Designing a nanobody against the Lactobacillus helveticus enterocin immunity protein

The target is an enterocin immunity protein from Lactobacillus helveticus, or possibly one domain of it. The binding site is a mostly helical surface that mixes hydrophobic side chains with polar and charged ones.

Target sequence: MYQEDKNDLKIWLLNNITDLLVDKNTKPEERKVLLNAKHQLETGESANYVCNLIRVGLDPLSWQSKLSKGVTKFHYEIANGARPVSHQGGHLAVQLWA

Starting nanobody sequence: QVKLEESGGGLVQAGRSLRLSCAASEHLFRSNAMGWFRQAPGKERESVAVIISYIDLISYADSVKGRFTISRDNAKKTLYLQMNSLKPEDTAVYYCAAVRVGDDIEISWGQGTQVTVSS

Nothing here has been made or assayed, so all structures and binding effects are predictions. Residues are numbered sequentially along each chain, without an antibody numbering scheme. Every change is in the binder, and each mutant is built on and compared with the current lead, initially the starting nanobody.

Mutant 1 combines Ile52Gly in CDR2 with Asp103Gly and Ile107Leu in CDR3. Ile52 rests on target Gly57, the Asp103 backbone hydrogen-bonds to target Asn48 and Asn52, and Ile107 lies against target Trp97. The predicted effect on binding is strongly unfavorable. The mutant has no reliable pose, so its contacts are unknown. The glycines may loosen both loops, but no change can be singled out.

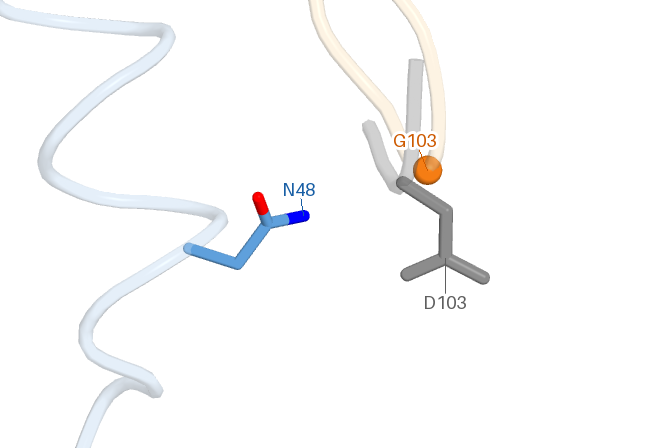
Asp103Gly near target Asn48, with the mutant laid onto the earlier pose, the old side chain gray, the new orange and target residues blue. Here and below, any dashes link polar atoms that lie close in one sampled model; a bond that most other predictions lack is treated as absent in the text.

Mutant 2 pairs Gly35Pro in CDR1 with Ile105Val in CDR3. Gly35 grazes target Trp97, and Ile105 packs against target Asn52, Arg55, Val56 and Leu96. With these in place, the binder roughly matches the current lead in predicted binding and is not kept. Pro35 settles against Trp97, while the shorter Val105 retains only Asn52. The effects may cancel, or both may be small.

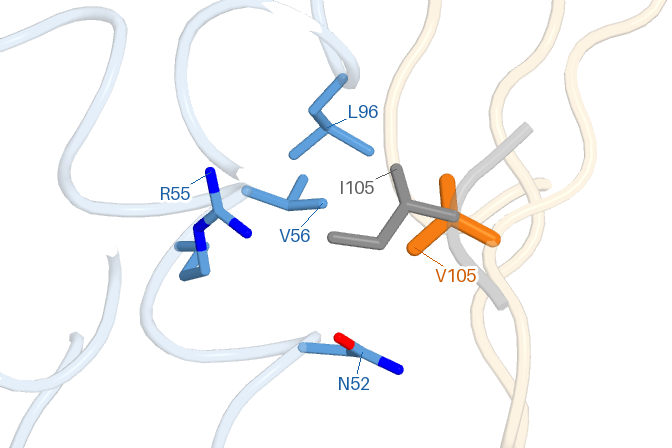
Ile105Val with target Asn52, Arg55, Val56 and Leu96.

Mutant 3 is Tyr54Ile in CDR2. The tyrosine lies against target Asn36 and Leu53 and hydrogen-bonds to the Leu53 backbone. The change is predicted to render the binder far less potent. Ile54 only brushes target Asn36 and Gln40. The lost contacts need not be the whole cause, since a branched side chain may itself sit badly in this part of the loop.

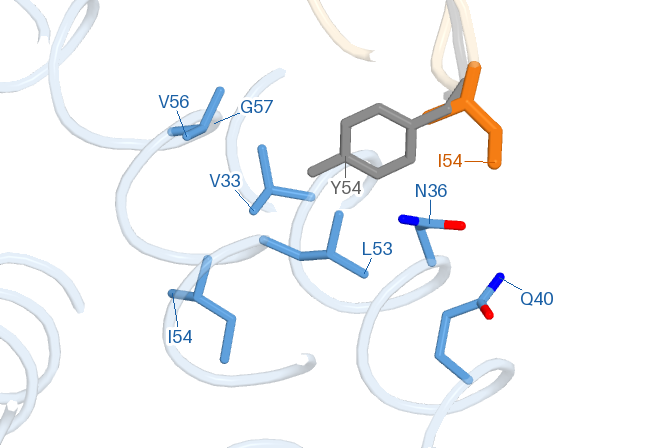
Tyr54Ile with target Asn36, Gln40, Leu53 and their neighbors.

Mutant 4 is Ser59Thr in CDR2, where the serine hydrogen-bonds to target Glu29, Gln64 and Lys66. The modelled interaction gains strength, and this mutant becomes the current lead. Thr59 makes only light contact with target Pro60, Leu61 and Gln64, so the contacts do not explain the gain well. Threonine's added methyl group may suit the partly hydrophobic surroundings.

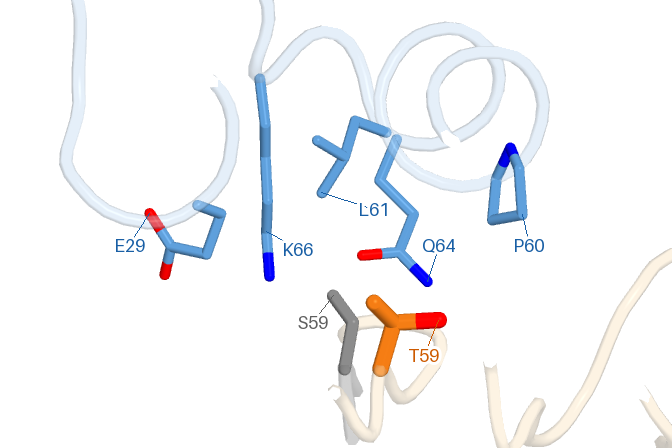
Ser59Thr with target Glu29, Pro60, Leu61, Gln64 and Lys66.

Mutant 5 combines Tyr54Phe and Asp56Lys in CDR2 with Asp104Phe in CDR3. Tyr54 contacts target Asn36, Leu53 and Gly57, the Asp56 backbone hydrogen-bonds to target Lys32, and Asp104 grazes target Asn52. The predicted binding outcome is a loss. Phe54 packs against target Leu53 and Val56 without the hydrogen bond, Lys56 and Phe104 make only glancing contact, and packing on target Pro60 and Trp97 thins elsewhere. Placing a positive charge beside Lys32 may contribute.

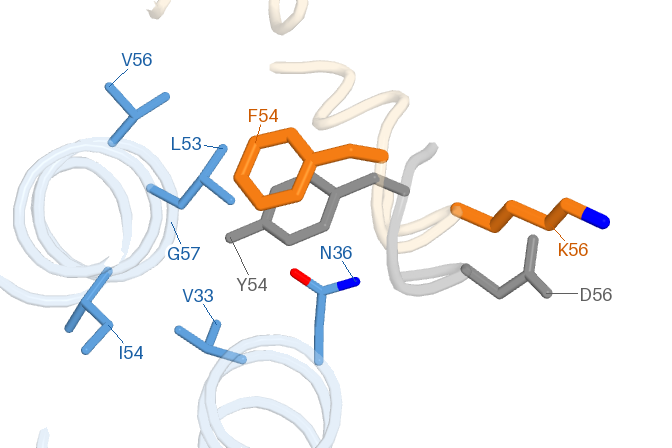
Tyr54Phe and Asp56Lys with target Asn36, Leu53, Val56 and Gly57.

Mutant 6 pairs Leu57Val in CDR2 with Ile105Leu. Leu57 rests on target Glu29, and Ile105 on target Asn52, Val56 and Leu96. The mutant is predicted to bind more strongly and becomes the current lead. Val57 keeps Glu29, Leu105 keeps only Asn52, and binder Asp56 loses its backbone bond to target Lys32. Both positions stay aliphatic, but the contacts do not account for the gain or show which change supplies it.

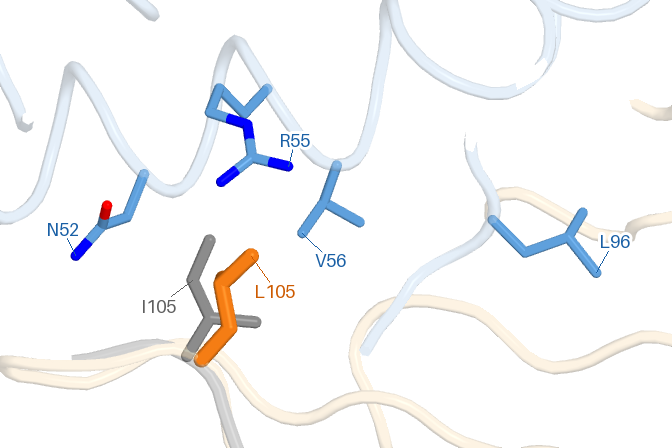
Ile105Leu with target Asn52, Arg55, Val56 and Leu96.

Mutant 7 combines Thr59Trp, Asp104Gln and Ile107Phe. In the current lead, Thr59 packs against target Leu61, Asp104 skims target Asn52, and Ile107 meets target Trp97. The computed effect on binding is unfavorable. Trp59 spreads over target Pro60, Trp63 and Gln64 and hydrogen-bonds to the Pro60 backbone, Phe107 adds target Leu96, and Gln104 stays peripheral. The large rings may displace their neighbors, as binder Val50 leaves target Pro60 and Val57 leaves target Glu29.

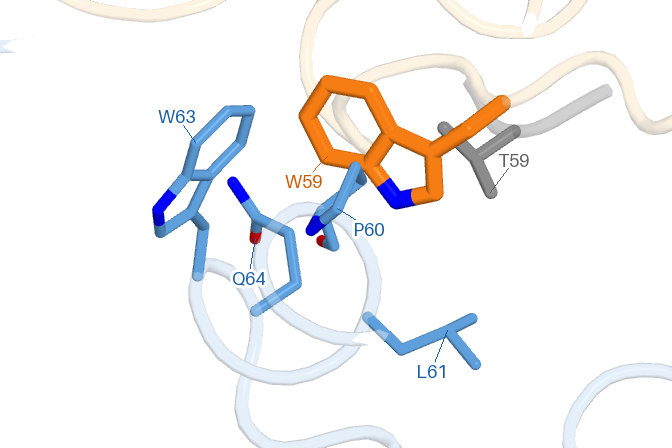
Thr59Trp with target Pro60, Leu61, Trp63 and Gln64.

Mutant 8 is Val101Phe in CDR3. The valine nestles among target Tyr49, Asn52, Leu53 and Val56. With phenylalanine in place, the binder falls far short of the current lead in predicted binding. The ring touches the same residues, but binder Asp103 loses its backbone bond to target Asn48, and CDR2 contacts rearrange. The space probably fits valine closely and takes a ring only at a cost to nearby contacts.

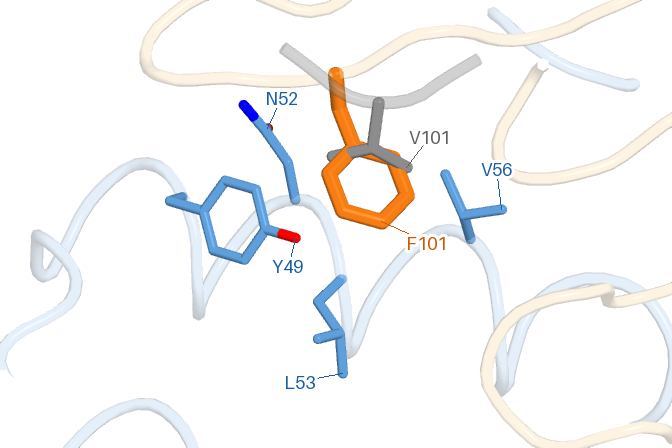
Val101Phe with target Tyr49, Asn52, Leu53 and Val56.

Mutant 9 pairs Val101Phe, at that same site, with Val99Tyr in CDR3. Val99 packs against target Val56 and Trp97. The pair is predicted to render the binder less potent. Tyr99 keeps Val56 and hydrogen-bonds to target Asp59, while binder Ala33 and Phe37 leave Trp97. Phe101 keeps valine's neighbors, and the bond to target Asn48 is again missing. The loss is smaller than with Phe101 alone, suggesting that tyrosine partly compensates.

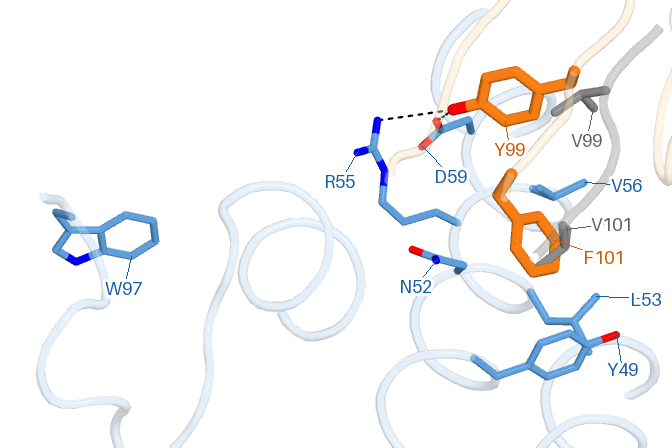
Val99Tyr and Val101Phe with target Tyr49, Asn52, Leu53, Val56, Asp59 and Trp97.

Mutant 10 is Val99Tyr alone, replacing the valine that contacts target Val56 and Trp97. The modelled interaction keeps about the strength of the current lead, which stays in place. Tyr99 lies against target Val56 and Trp63, with no bond to Asp59, and binder Ala33 and Phe37 again leave Trp97. The binder seems to trade one tryptophan surface for another of similar value.

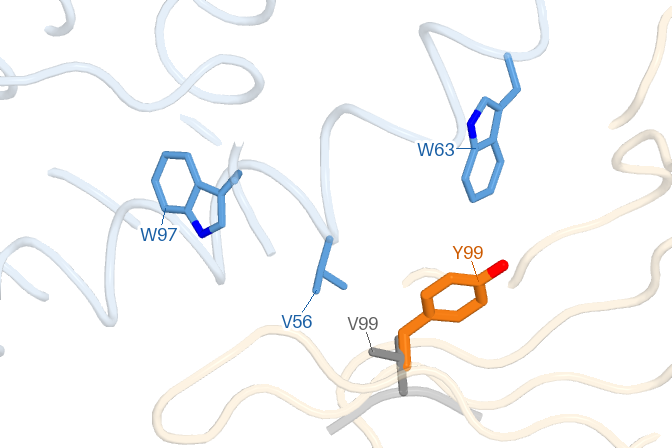
Val99Tyr with target Val56, Trp63 and Trp97.

Mutant 11 is Tyr54Pro. The tyrosine covers target Asn36, Leu53 and Gly57 and hydrogen-bonds to the Leu53 backbone. The predicted binding outcome is a wash, and the change is not kept. Pro54 has no lasting contact with the target, though binder Thr59 gains target Gln64 and Asp103 bonds to target Ser46. Tyrosine's contacts are evidently dispensable in this model. Proline may compensate by stiffening the loop, which isoleucine cannot do in the same way.

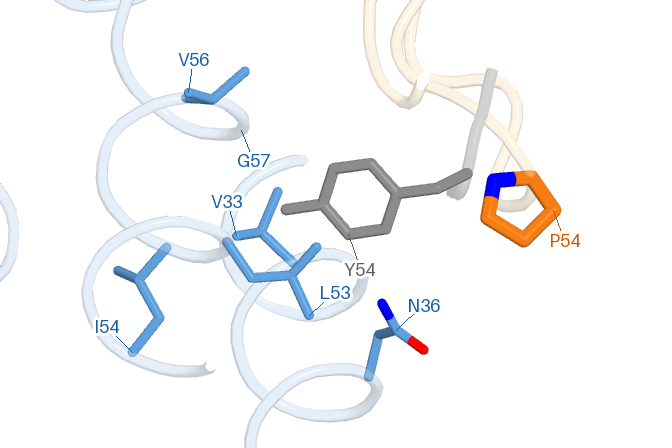
Tyr54Pro with target Asn36, Leu53, Gly57 and their neighbors.

Mutant 12 combines Tyr54Leu, Asp104Tyr and Leu105Asp. Tyr54 contacts target Asn36, Leu53 and Gly57, while Asp104 grazes target Asn52 and Leu105 packs against it. The mutant is predicted to bind much less strongly. Leu54 meets target Leu53 and Val56, Tyr104 stays marginal, and Asp105 makes no stable contact. Another branched residue at 54 and a charge in place of leucine are both plausible causes.

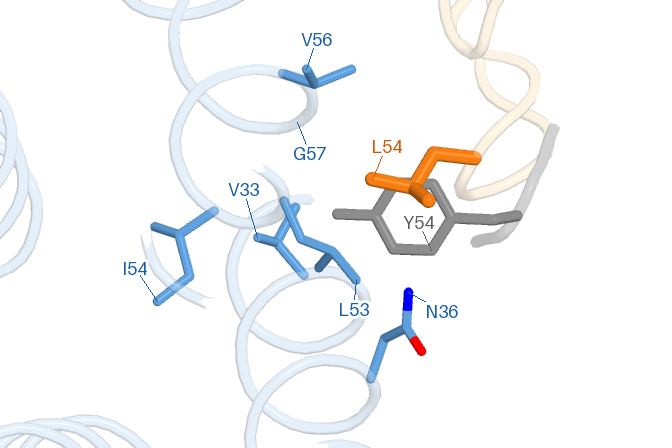
Tyr54Leu with target Asn36, Leu53, Val56 and Gly57.

Mutant 13 combines Ile55Pro in CDR2 with Val101Ile and Asp104Asn. Ile55 rests on target Lys32 and Val33, Val101 sits among target Tyr49, Asn52, Leu53 and Val56, and Asp104 skims Asn52. The predicted effect on binding is strongly unfavorable, and no dependable pose emerges. Proline may distort CDR2 or isoleucine may crowd position 101, but the changes cannot be separated.

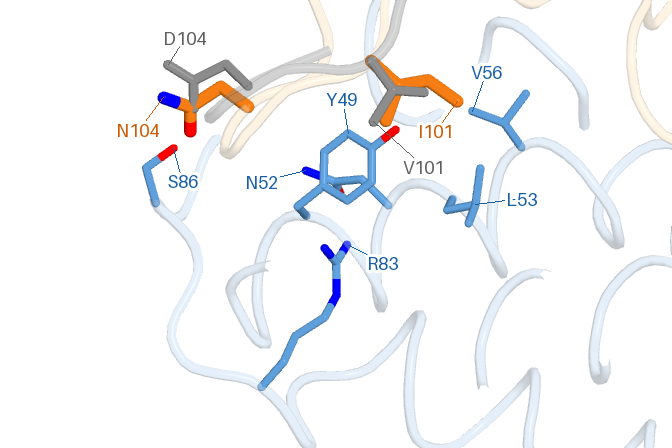
Val101Ile and Asp104Asn with target Tyr49, Asn52, Leu53, Val56, Arg83 and Ser86.

Mutant 14 pairs Ser31Asn in CDR1 with Val99Tyr. Ser31 has no steady partner, and Val99 contacts target Val56 and Trp97. With both in place, the binder underperforms the current lead in predicted binding. Tyr99 meets target Val56 and Trp63, as it does alone, and Asn31 stays off the interface. Since Val99Tyr alone is neutral, Asn31 is the likely cause, though its contacts offer no explanation.

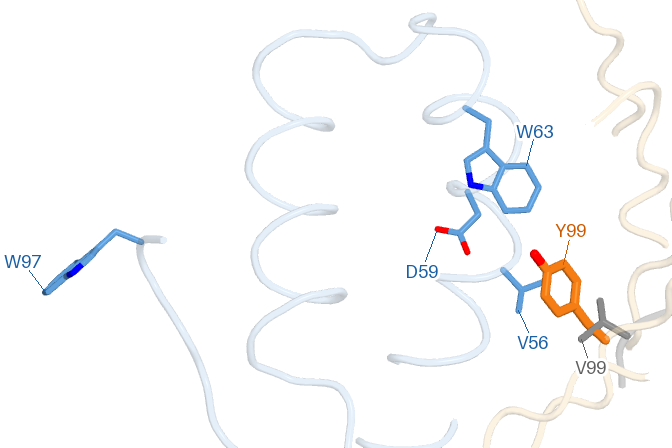
Val99Tyr with target Val56, Asp59, Trp63 and Trp97.

Mutant 15 is Ile55Tyr, replacing the side chain that packs against target Lys32 and Val33. The change is predicted to render the binder far less potent. Tyr55 keeps both contacts and adds packing and a hydrogen bond with target Asn36. However, binder Ile52 leaves target Pro60, and Tyr54 loses target Gly57 and its bond to the Leu53 backbone. The larger ring probably pushes CDR2 out of position.

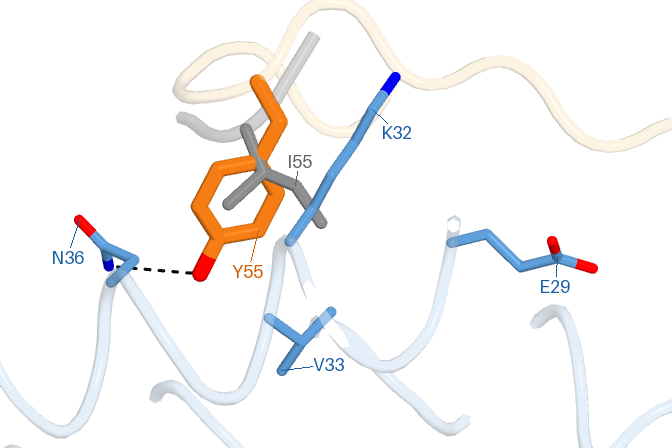
Ile55Tyr with target Glu29, Lys32, Val33 and Asn36.

Mutant 16 combines Asn32Val in CDR1 with Ile55Asn and Leu105Val. Asn32 brushes target Leu53 and Val56, Ile55 rests on target Lys32 and Val33, and Leu105 on target Asn52. The modelled interaction loses a great deal of strength. Val32 packs against Leu53 and Val105 adds Val56, but Asn55 lets go of Val33, and binder Ile52 leaves target Gly57 and Pro60. The polar residue at 55 may unseat CDR2, though it is not tested alone.

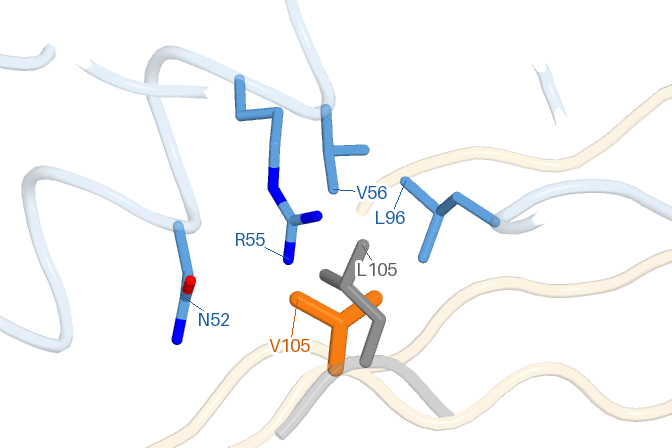
Leu105Val with target Asn52, Arg55, Val56 and Leu96.

Mutant 17 combines Val99Tyr, Asp104Tyr and Ile107Leu. Val99 contacts target Val56 and Trp97, Asp104 grazes target Asn52, and Ile107 lies on Trp97. The predicted binding outcome is a gain, and this mutant becomes the current lead. The pose shifts away from Trp97. Tyr99 packs against target Val56, Asp59 and Trp63 and hydrogen-bonds to Asp59, Leu107 also meets Trp63, and Tyr104 has no steady contact. Val99Tyr alone is neutral, so the gain probably depends on its companions, perhaps through shared packing around Trp63.

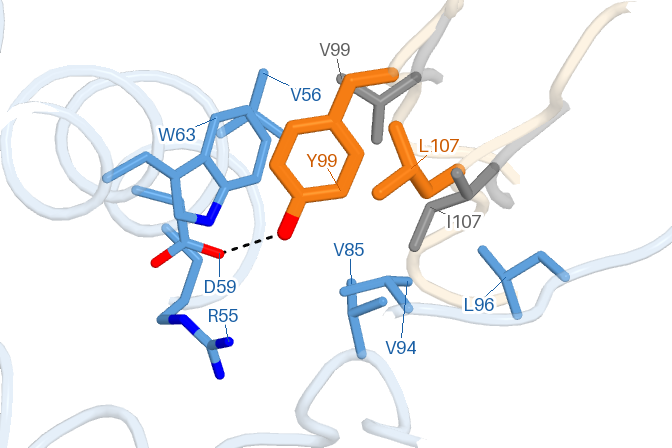
Val99Tyr and Ile107Leu with target Val56, Asp59, Trp63 and their neighbors, the old binder laid onto the new pose.

Mutant 18 combines Asn32Leu with Leu107Ile and Ser108Thr in CDR3. Asn32 packs against target Val56, Leu107 against target Trp63, and Ser108 has no steady partner. The mutant is predicted to bind less strongly. Leu32 adds target Leu53, but neither Ile107 nor Thr108 holds a contact. Binder Tyr99 also loses its bond to target Asp59, and Val101 leaves Leu53. Isoleucine may be the wrong shape to reach Trp63, or Leu32 may compete for Leu53.

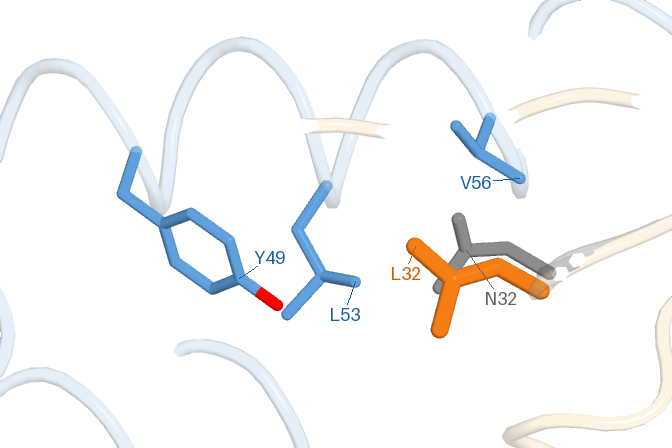
Asn32Leu with target Tyr49, Leu53 and Val56.

The best design overall is mutant 17, which carries Leu57Val, Ser59Thr, Val99Tyr, Asp104Tyr, Ile105Leu and Ile107Leu. It has a confidently modelled interface and is predicted to bind far better than the starting nanobody.

Final sequence: QVKLEESGGGLVQAGRSLRLSCAASEHLFRSNAMGWFRQAPGKERESVAVIISYIDVITYADSVKGRFTISRDNAKKTLYLQMNSLKPEDTAVYYCAAYRVGDYLELSWGQGTQVTVSS

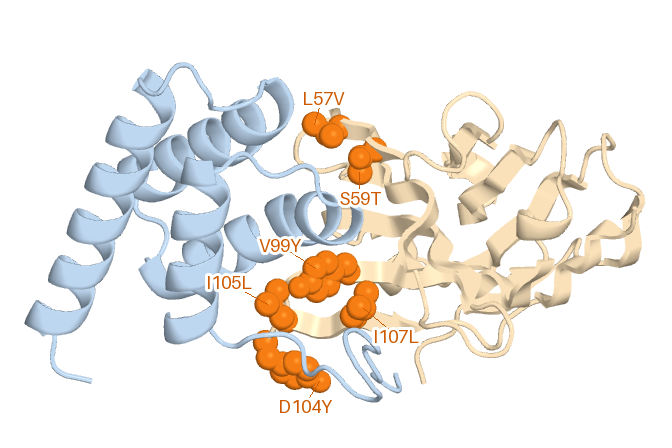
The final complex, with the target pale blue, the binder pale orange and side chains that differ from the start as orange spheres.

In CDR3, the predictions favor a compact valine at 101 against target Tyr49, Asn52 and Leu53, and an aliphatic residue at 105 against target Asn52 and Arg55. They also favor Tyr99 in combination with Tyr104 and Leu107. That set places a hydroxyl at target Asp59 and hydrophobic packing around target Trp63, which framework Phe37 and Ser47 also touch.

In CDR2, they favor keeping Ile52 over target Gly57 and Pro60, and Ile55 against target Lys32, Val33 and Asn36. Val57 lies by target Glu29 and Lys32, and the small Thr59 by target Leu61 and Gln64. Tyrosine at 54 covers target Leu53 and its neighbors, although proline does about as well. Framework Ser47, Tyr60 and Asp62 supply polar contacts around target Gln64 and Lys66.

The clearest things to avoid are isoleucine at binder position 54, tyrosine at 55 and phenylalanine at 101. Glycines at 52 and 103, tryptophan at 59 and aspartate at 105 are suspect, but appear only in combinations. Across these predictions, extra contacts from a larger side chain tend not to help when they disturb the fit of its neighbors.